# Tuning a minibinder against an archaeal zinc-binding protein

The target is a zinc-binding protein from a Candidatus Bathyarchaeota archaeon, and the sequence here may be just one domain of it.

Target sequence: MNNAMSKDGKLFVIPCSGIGKALGTVGRTAMYEVVEKLRPNETTTVCLPLLTIGDETVLKLVRNNPCISIDGCPFQCANKNIEASKGRLAASFMVTDVLRENRDLKPEGVAELGPKGLKLSSILAQKITEKVDEINSR

Starting minibinder, 65 residues: QSFKDFLEKVAEAAKEMIKLYFKNISDSDLSLTFKPDETGTRVELLIRHGSRVFIFNIRKDEIDQ

Backbone model:
């Protein structure tokens, strides 16, 4: 079977671009920690812009594998793009929910989050990892 | 596909995504920078429009999809 995809059977953690907002960077940073450090064998990601324009390879991946969205603003760009693509949305995270639970951890910059933004991102990554473990235990 | 070709594909898609959310933006208004990370496993695409920066994640393993 030579068509086995290296990402088949993984959870796709898909952050939004942030639309020029620091909370988008928190979400993207959390995605990197999950897919590269905390659960690299169980999770991966795709480039949201390719999903937005309907790239066939990315469309197949999000339709055939469960997806977790991370959105940094109320527009929910990652959530909406997965839904519009008829993808398999298994969970959704809003960075604002994590900030509301950790009100002292406001990010200190957009591209460079500072210590508070990095801590917020670490907390979000742990919550995503718990959801990954929960989904995979089912 | 080469990684250079993939980066160009993502850059075009990202510009189109920005135009979907922000009206009256032309390509000449956008400044693009590719920033590789220290590990060599990912590249971030930064697109600037005025004071606003959009940051898109690109991982090298995406060309294995």
């Amino acid at each position: 079977m030579n068509n086995a995809m290296s990402k088949d059977g993984k959870l796709f953690v898909i952050p939004c671009s942030g639309i020029g907002k620091a909370l988008g960077t928190v979400g993207r940073t959390a995605m990197y920690e999950v897919v590269e450090k905390l659960r690299p064998n169980e999770t991966t990601t795709v480039c949201l812009p390719l999903l937005t324009i309907g790239d066939e390879t990315v469309l197949k991946l999000v339709r055939n594998n469960p997806c977790i969205s991370i959105d940094g603003c109320p527009f929910q760009c990652a959530n909406k793009n997965i839904e519009a693509s008829k993808g398999r949305l298994a969970a959704s995270f809003m960075v604002t929910d994590v900030l509301r639970e950790n009100r002292d951890l406001k990010p200190e910059g957009v591209a460079e989050l500072g210590p508070k933004g990095l801590k917020l991102s670490s907390i979000l990554a742990q919550k995503i990892t718990e959801k990954v473990d929960e989904i995979n235990s089912r | 596909q080469s990684f250079k070709d993939f980066l160009e594909k993502v850059a075009e898609a990202a510009k189109e995504m920005i135009k979907l959310y922000f009206k009256n933006i032309s390509d000449s208004d956008l400044s693009l920078t590719f920033k590789p990370d220290e590990t060599g496993t990912r590249v971030e695409l930064l697109i600037r429009h005025g004071s606003r920066v959009f940051i898109f994640n690109i991982r090298k393993d995406e060309i294995d999809q």

The site is mostly helices and loops. The binder's first helix lies across a largely hydrophobic patch, target residues C47 to I53. Its third strand runs past the target's S17–G20 loop and a helix bearing R28, Y32 and E36, while its second helix sits near target T44–V46.

All structures here are computed, and the binding outcomes are judged from those models, with nothing measured. Each variant is made from the best design so far, called the parent, and compared with it.

## 1. N57→G

Binder N57, in the third strand, rests against target R28, M31 and Y32. With glycine there, the binder is predicted to outperform the parent.

G57 only grazes the target, while binder R59 gains contact with target Y32 and gives up a hydrogen bond to target T44. Removing the side chain may let the strand settle more comfortably against the target helix. The change is carried forward.

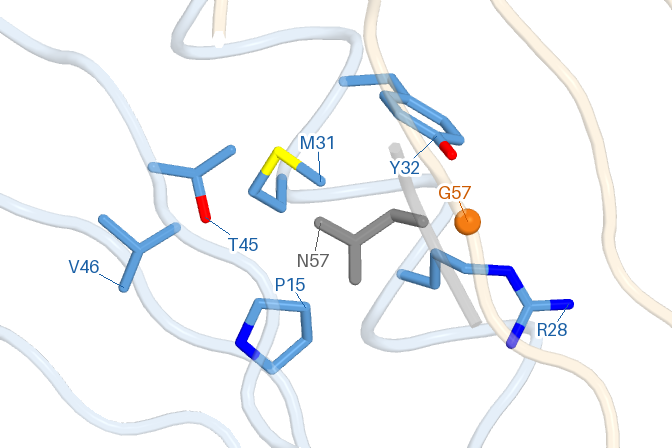
N57→G near target R28, M31 and Y32, with the old side chain in gray, the new one in orange and target residues in blue. In every panel, a dashed line is a polar contact in that particular model; a bond that most other predictions lack is treated as absent in the text.

## 2. R42→H

Binder R42, in the second strand, touches target Y32 and forms a salt bridge with target E36. The variant's predicted affinity decreases.

Histidine still meets Y32, but it is shorter and mostly uncharged, and the salt bridge goes. A new hydrogen bond from binder T41 to E36 apparently cannot compensate. Binder V53 also loses its backbone hydrogen bond to target G20. The parent stays.

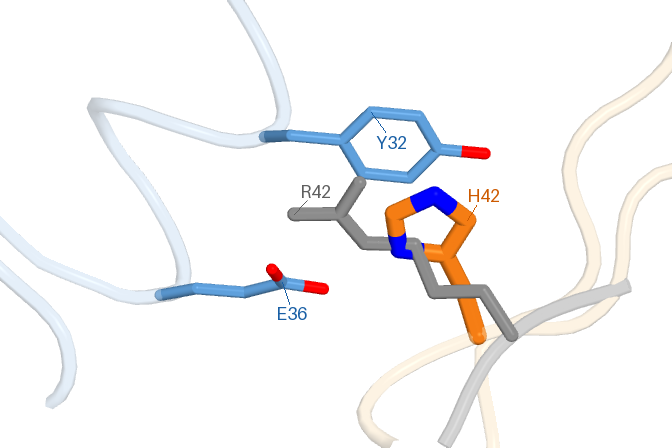
R42→H beside target Y32 and E36.

## 3. F54→L + R59→N + D64→Q

In the binder, F54 leans on target I19, R59 touches target Y32 and pairs with target E36, and D64 has no steady contact. With these changes, the binder likely ranks far below the parent in predicted binding.

The model finds no reliable binding pose. Losing an aromatic ring or a salt bridge could be responsible, but the changes arrive together, so none can be singled out. All are dropped.

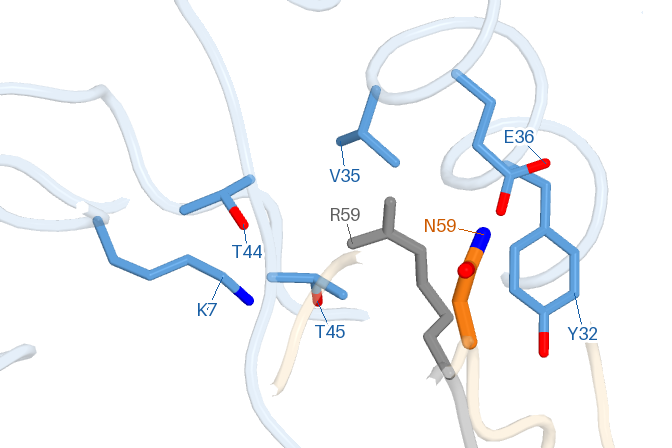
R59→N, with the variant overlaid on the parent's pose, near target Y32, V35, E36, T44 and T45.

## 4. M17→D

Binder M17 reaches from the first helix to target L48, P49 and T52. In a word, the prediction for aspartate is worse, and by a wide margin.

D17 forms a hydrogen bond with target S17 but abandons methionine's contacts. Hydrogen bonds from binder Y21 to target N81 and from binder V53 to target G20 vanish too. Putting a charge against a greasy surface probably costs more than the new bond repays. M17 stays.

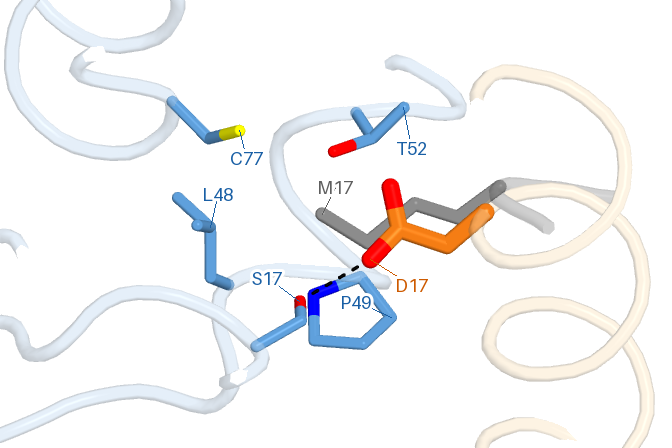
M17→D among target S17, L48, P49 and T52.

## 5. A14→W

Binder A14, also in the first helix, sits against target P49. The tryptophan variant is predicted to badly underperform the parent.

No convincing complex emerges. The likely problem is space, since a large double ring where a methyl group already meets the target would push the helix away. The change is discarded.

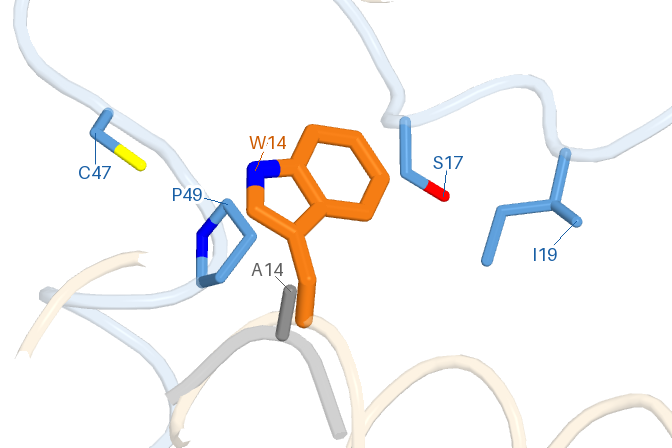
A14→W near target S17, I19, C47 and P49.

## 6. I58→F

Binder I58, in the third strand, contacts target C47. With phenylalanine, modelled affinity falls sharply.

The ring only brushes target Y32 and C47. Binder R59 loses touch with Y32, and binder Y21 trades its hydrogen bond to target N81 for contact with target F75. Both side chains are hydrophobic, so shape is the likelier issue, and isoleucine remains.

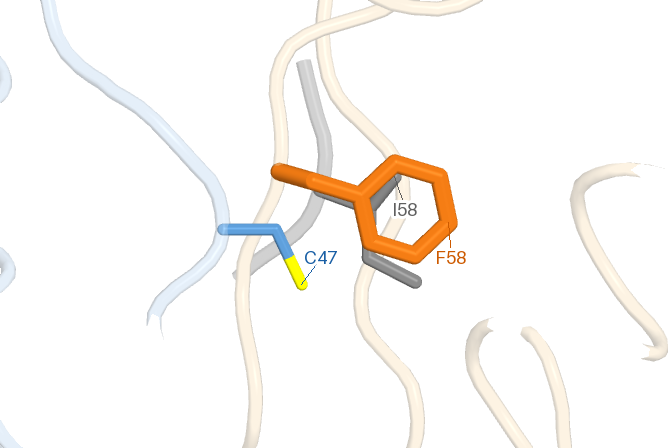
I58→F next to target C47.

## 7. R42→Q

This change again replaces the binder arginine that touches target Y32 and pairs with target E36. The variant is expected to rank far below the parent as a binder.

Glutamine keeps the contact with Y32 and adds a hydrogen bond to it, but forms no salt bridge. In this parent, engaging E36 seems to matter more than bonding to Y32. R42 stays.

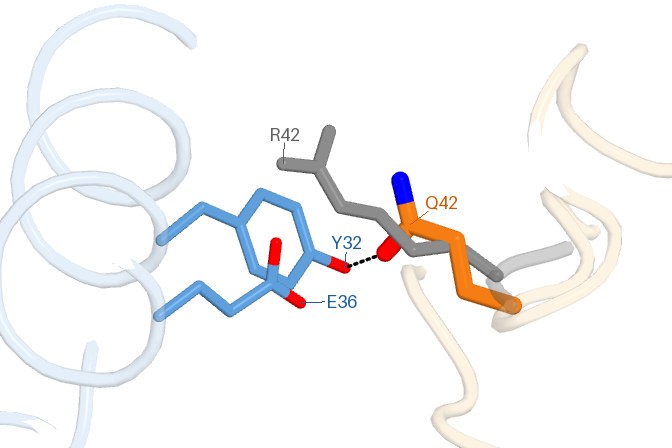
R42→Q beside target Y32 and E36.

## 8. E16→Y

Binder E16, in the first helix, only skims target I53. The one-word forecast for tyrosine is neutral.

Y16 lies against target T52 and I53, and binder R59 picks up target V35, but binder Y21 loses its hydrogen bond to target N81. Gains and losses may simply cancel. The parent is kept.

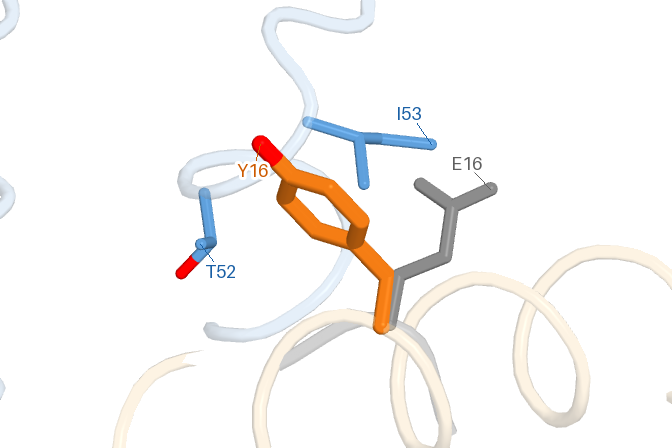
E16→Y near target T52 and I53.

## 9. D61→Y

Binder D61, in the second helix, has no steady target contact in this parent. With tyrosine, the binder is predicted to perform like the parent.

The ring finds no lasting partner either, which probably explains why so different a side chain has so little effect. It is not adopted.

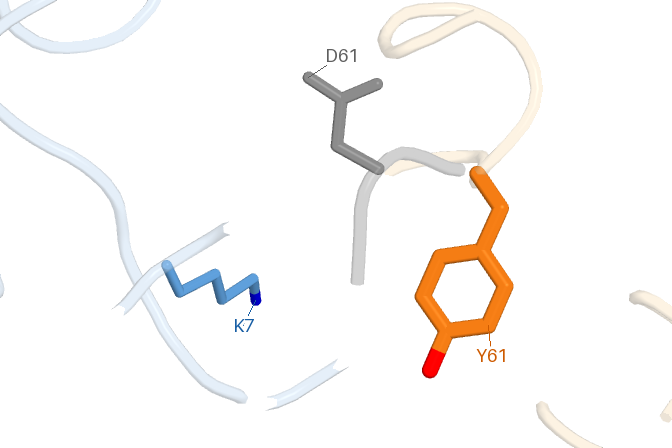
D61→Y near target K7.

## 10. A14→F

Phenylalanine replaces the binder alanine that faces target P49. Computed affinity drops steeply.

As with tryptophan, the model cannot place the binder with confidence. A smaller aromatic ring appears to be still too big for this gap, and A14 stays.

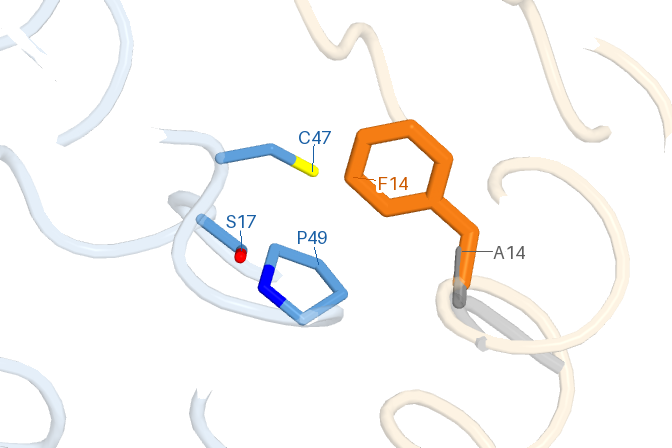
A14→F near target S17, C47 and P49.

## 11. D61→E

Binder D61, still without a steady partner, grows by one methylene group and keeps its charge. The binder likely ranks above the parent in predicted binding.

E61 forms a hydrogen bond with target T44. Binder Q65 gains one to the backbone of target T45, and binder R42 makes closer contact with target E36. Glutamate seems to combine reach with a suitable polar tip in a way aspartate and tyrosine do not. This variant becomes the parent.

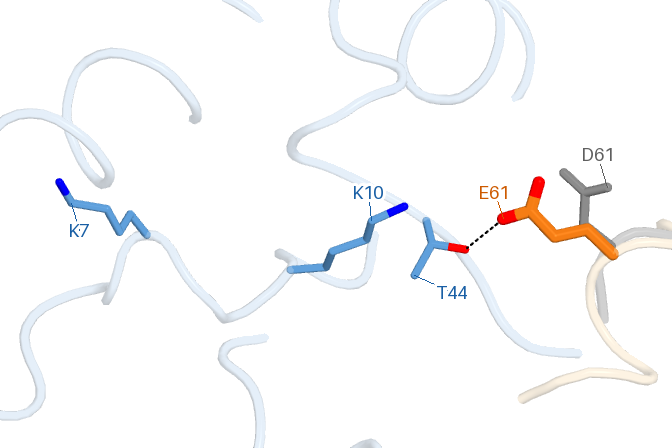
D61→E near target K7, K10 and T44.

## 12. F56→L

Binder F56, in the third strand, touches target S17 and P49. Summed up briefly, leucine is predicted to be much worse.

L56 reaches only P49, and other contacts fall away: binder M17 with target L48, binder I55 with target V110, and binder E62 with target V46. The ring probably fills a central space and steadies the packing around it. F56 is retained.

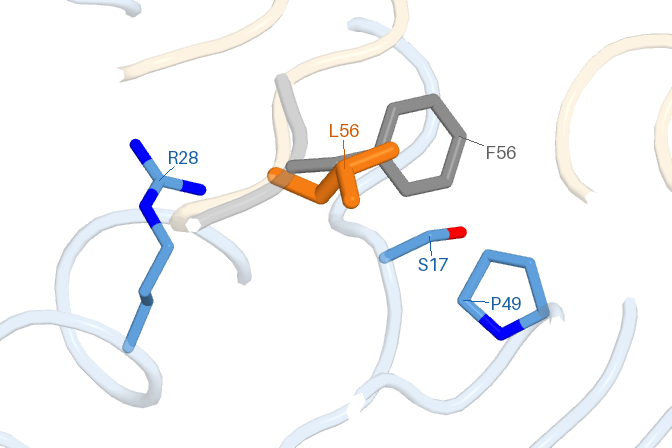
F56→L among target S17, R28 and P49.

## 13. R42→H

Histidine is tried in the newer parent, where binder R42 lies against target Y32 and E36 and forms a salt bridge with the latter. The variant is predicted to underperform the parent by a long way.

H42 touches only Y32. Binder T41 again bonds to E36, and again this seems a poor substitute for the charge pair. The change is not kept.

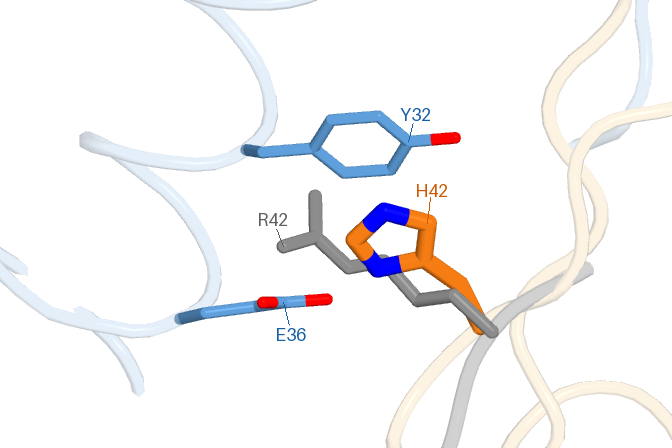
R42→H in the E61 parent, beside target Y32 and E36.

## 14. R42→H + E44→D + E62→M

Binder R42 engages target Y32 and E36, and its strand neighbor E44 forms a salt bridge with target R28. Binder E62, in the second helix, touches target V46 and hydrogen-bonds to the backbone of target C47. Predicted affinity increases.

This time H42 hydrogen-bonds to E36 as well as touching Y32. D44 keeps the R28 salt bridge and adds a hydrogen bond to Y32, while M62 spreads over target T45, V46 and C47. Elsewhere in the binder, F6 reaches C47, T41 bonds to E36, and I55 makes a backbone hydrogen bond with target S17.

Histidine alone lowers predicted binding in both earlier tests, so its company evidently matters. The shorter aspartate may help it approach E36, and methionine may suit the nonpolar surface, but neither is tested alone. All three changes are carried forward.

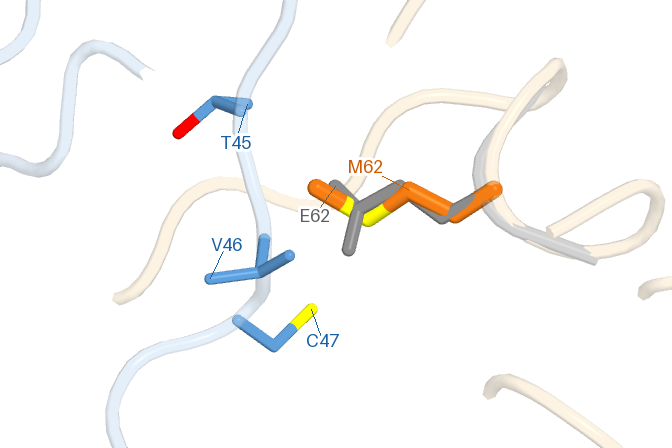
E62→M against target T45, V46 and C47.

## 15. R59→T

Binder R59 stretches across target Y32, V35 and T45 and forms a salt bridge with target E36. With threonine, the binder is expected to rank far below the parent.

T59 makes only glancing contact with Y32 and E36. Binder T41 and D44 lose their hydrogen bonds to the target, and binder F6 leaves target C47. Arginine's length and charge probably both count, which would also fit the result of variant 3. R59 stays.

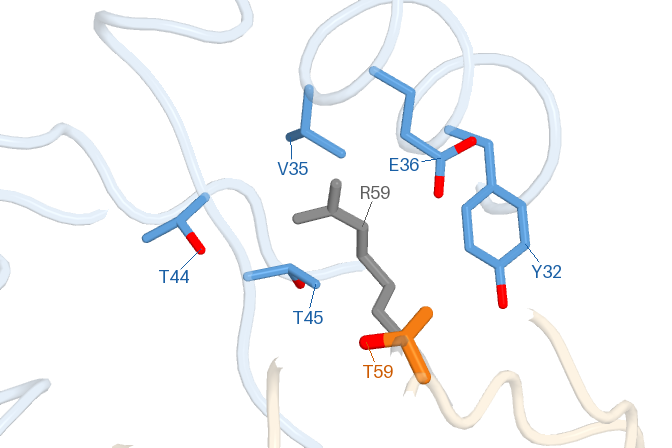
R59→T near target Y32, V35, E36, T44 and T45.

## 16. A14→G

Binder A14 loses the methyl group that touches target P49. In a word, the predicted effect is neutral.

Glycine hardly reaches P49, at no evident cost. Taken with the aromatic variants, this suggests that staying small matters more here than the contact itself. The parent keeps alanine.

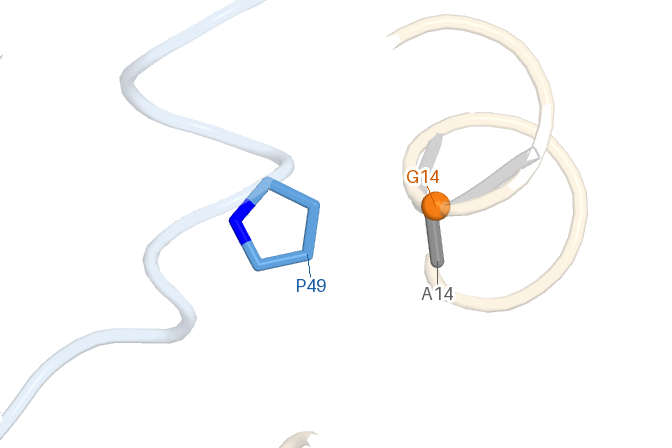
A14→G facing target P49.

## 17. S31→I

Binder S31, in the first strand, makes no lasting contact with the target. The isoleucine variant is predicted to perform on a par with the parent.

I31 does not engage the target either, so its hydrophobic surface presumably adds nothing to the interface. Binder R59 gains a hydrogen bond to target T44 without shifting the result. Serine stays.

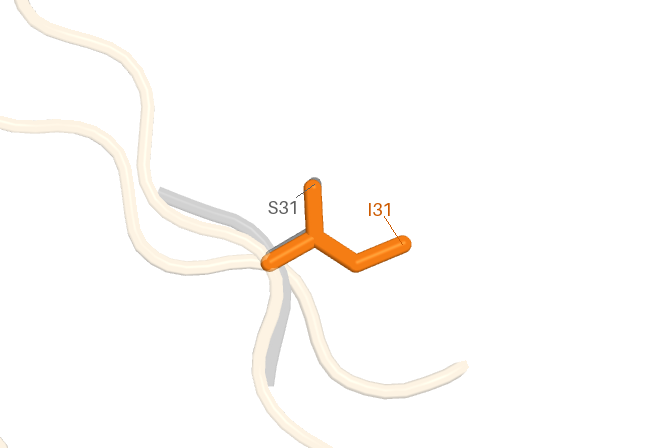
S31→I, with no target residue close enough to draw.

## 18. T41→E + V53→S + G57→V

In the binder, loop residue T41 hydrogen-bonds to target E36, V53 pairs its backbone with target G20, and G57 lightly touches target R28, Y32 and C47. Modelled affinity decreases.

E41 has no steady contact, S53 keeps the backbone bond, and V57 presses on target R28, M31 and Y32, as asparagine once did. Binder I58 loses a backbone hydrogen bond to Y32, binder I55 leaves target A111, and binder F6 leaves C47. Renewed crowding at binder position 57 is plausible, as is an unfavorable acid near E36, but this variant cannot separate the causes. None of the changes is kept.

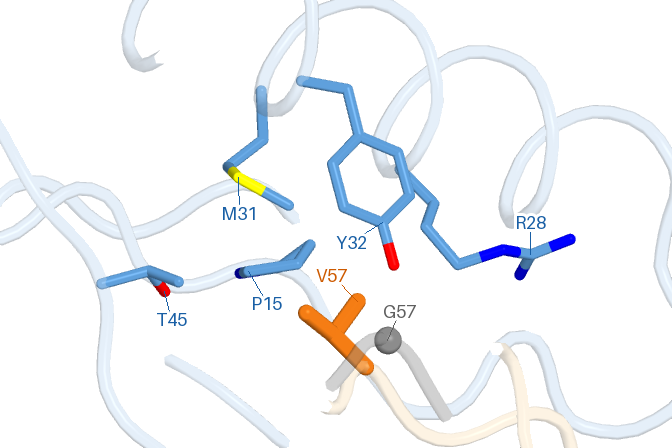
G57→V near target R28, M31 and Y32.

## 19. E8→Q

Binder E8, in the first helix, has no steady target partner. With glutamine, the binder likely ranks alongside the parent in predicted binding.

Q8 also stays out of the interface, so the charge probably matters little. Binder I55 loses its backbone bond to target S17, which the contacts at this position do not explain. The parent stands.

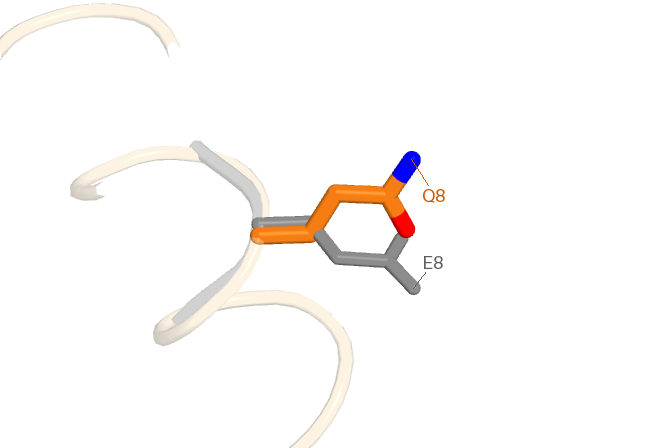
E8→Q, with no target residue near enough to be shown.

## What this target wants

The best design is variant 14, carrying R42→H + E44→D + N57→G + D61→E + E62→M. It is predicted to bind far better than the starting design, with a confidently modelled interface.

Final sequence: QSFKDFLEKVAEAAKEMIKLYFKNISDSDLSLTFKPDETGTHVDLLIRHGSRVFIFGIRKEMIDQ

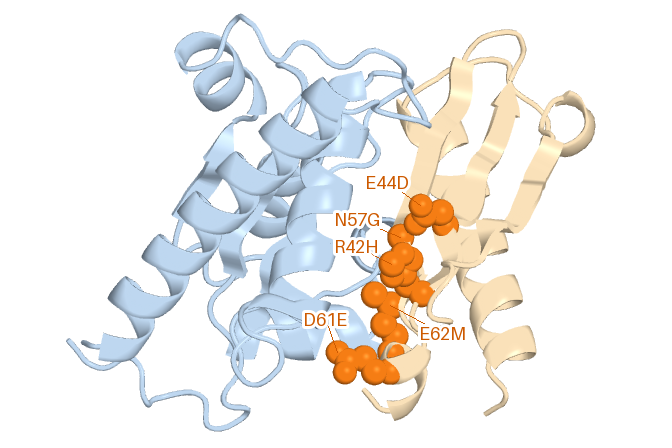
The final complex, with the target in pale blue, the binder in pale orange and side chains that differ from the start as orange spheres.

The predictions favor well-fitted hydrophobic cover for the target's C47–I53 patch. In the binder, that means methionine at 17, phenylalanine at 56 and isoleucine at 58, with the untested F6, V10 and A13 alongside. They also favor leaving room: alanine or glycine at binder position 14, and glycine at 57.

Around target R28, Y32 and E36, they favor polar partners with the right reach. Binder R59 supplies a long, positive side chain, and an acid at binder position 44 pairs with R28. Binder position 42 does well as arginine, or as histidine when introduced with D44 and M62. Along target T44–C47, the favored design offers E61 for a hydrogen bond and M62 for packing.

The models argue against aromatic bulk at binder positions 14 and 58, aspartate at 17, shrinking F56 or R59, and swapping R42 for histidine or glutamine alone. The changes tried at binder positions 8, 16 and 31 make little predicted difference.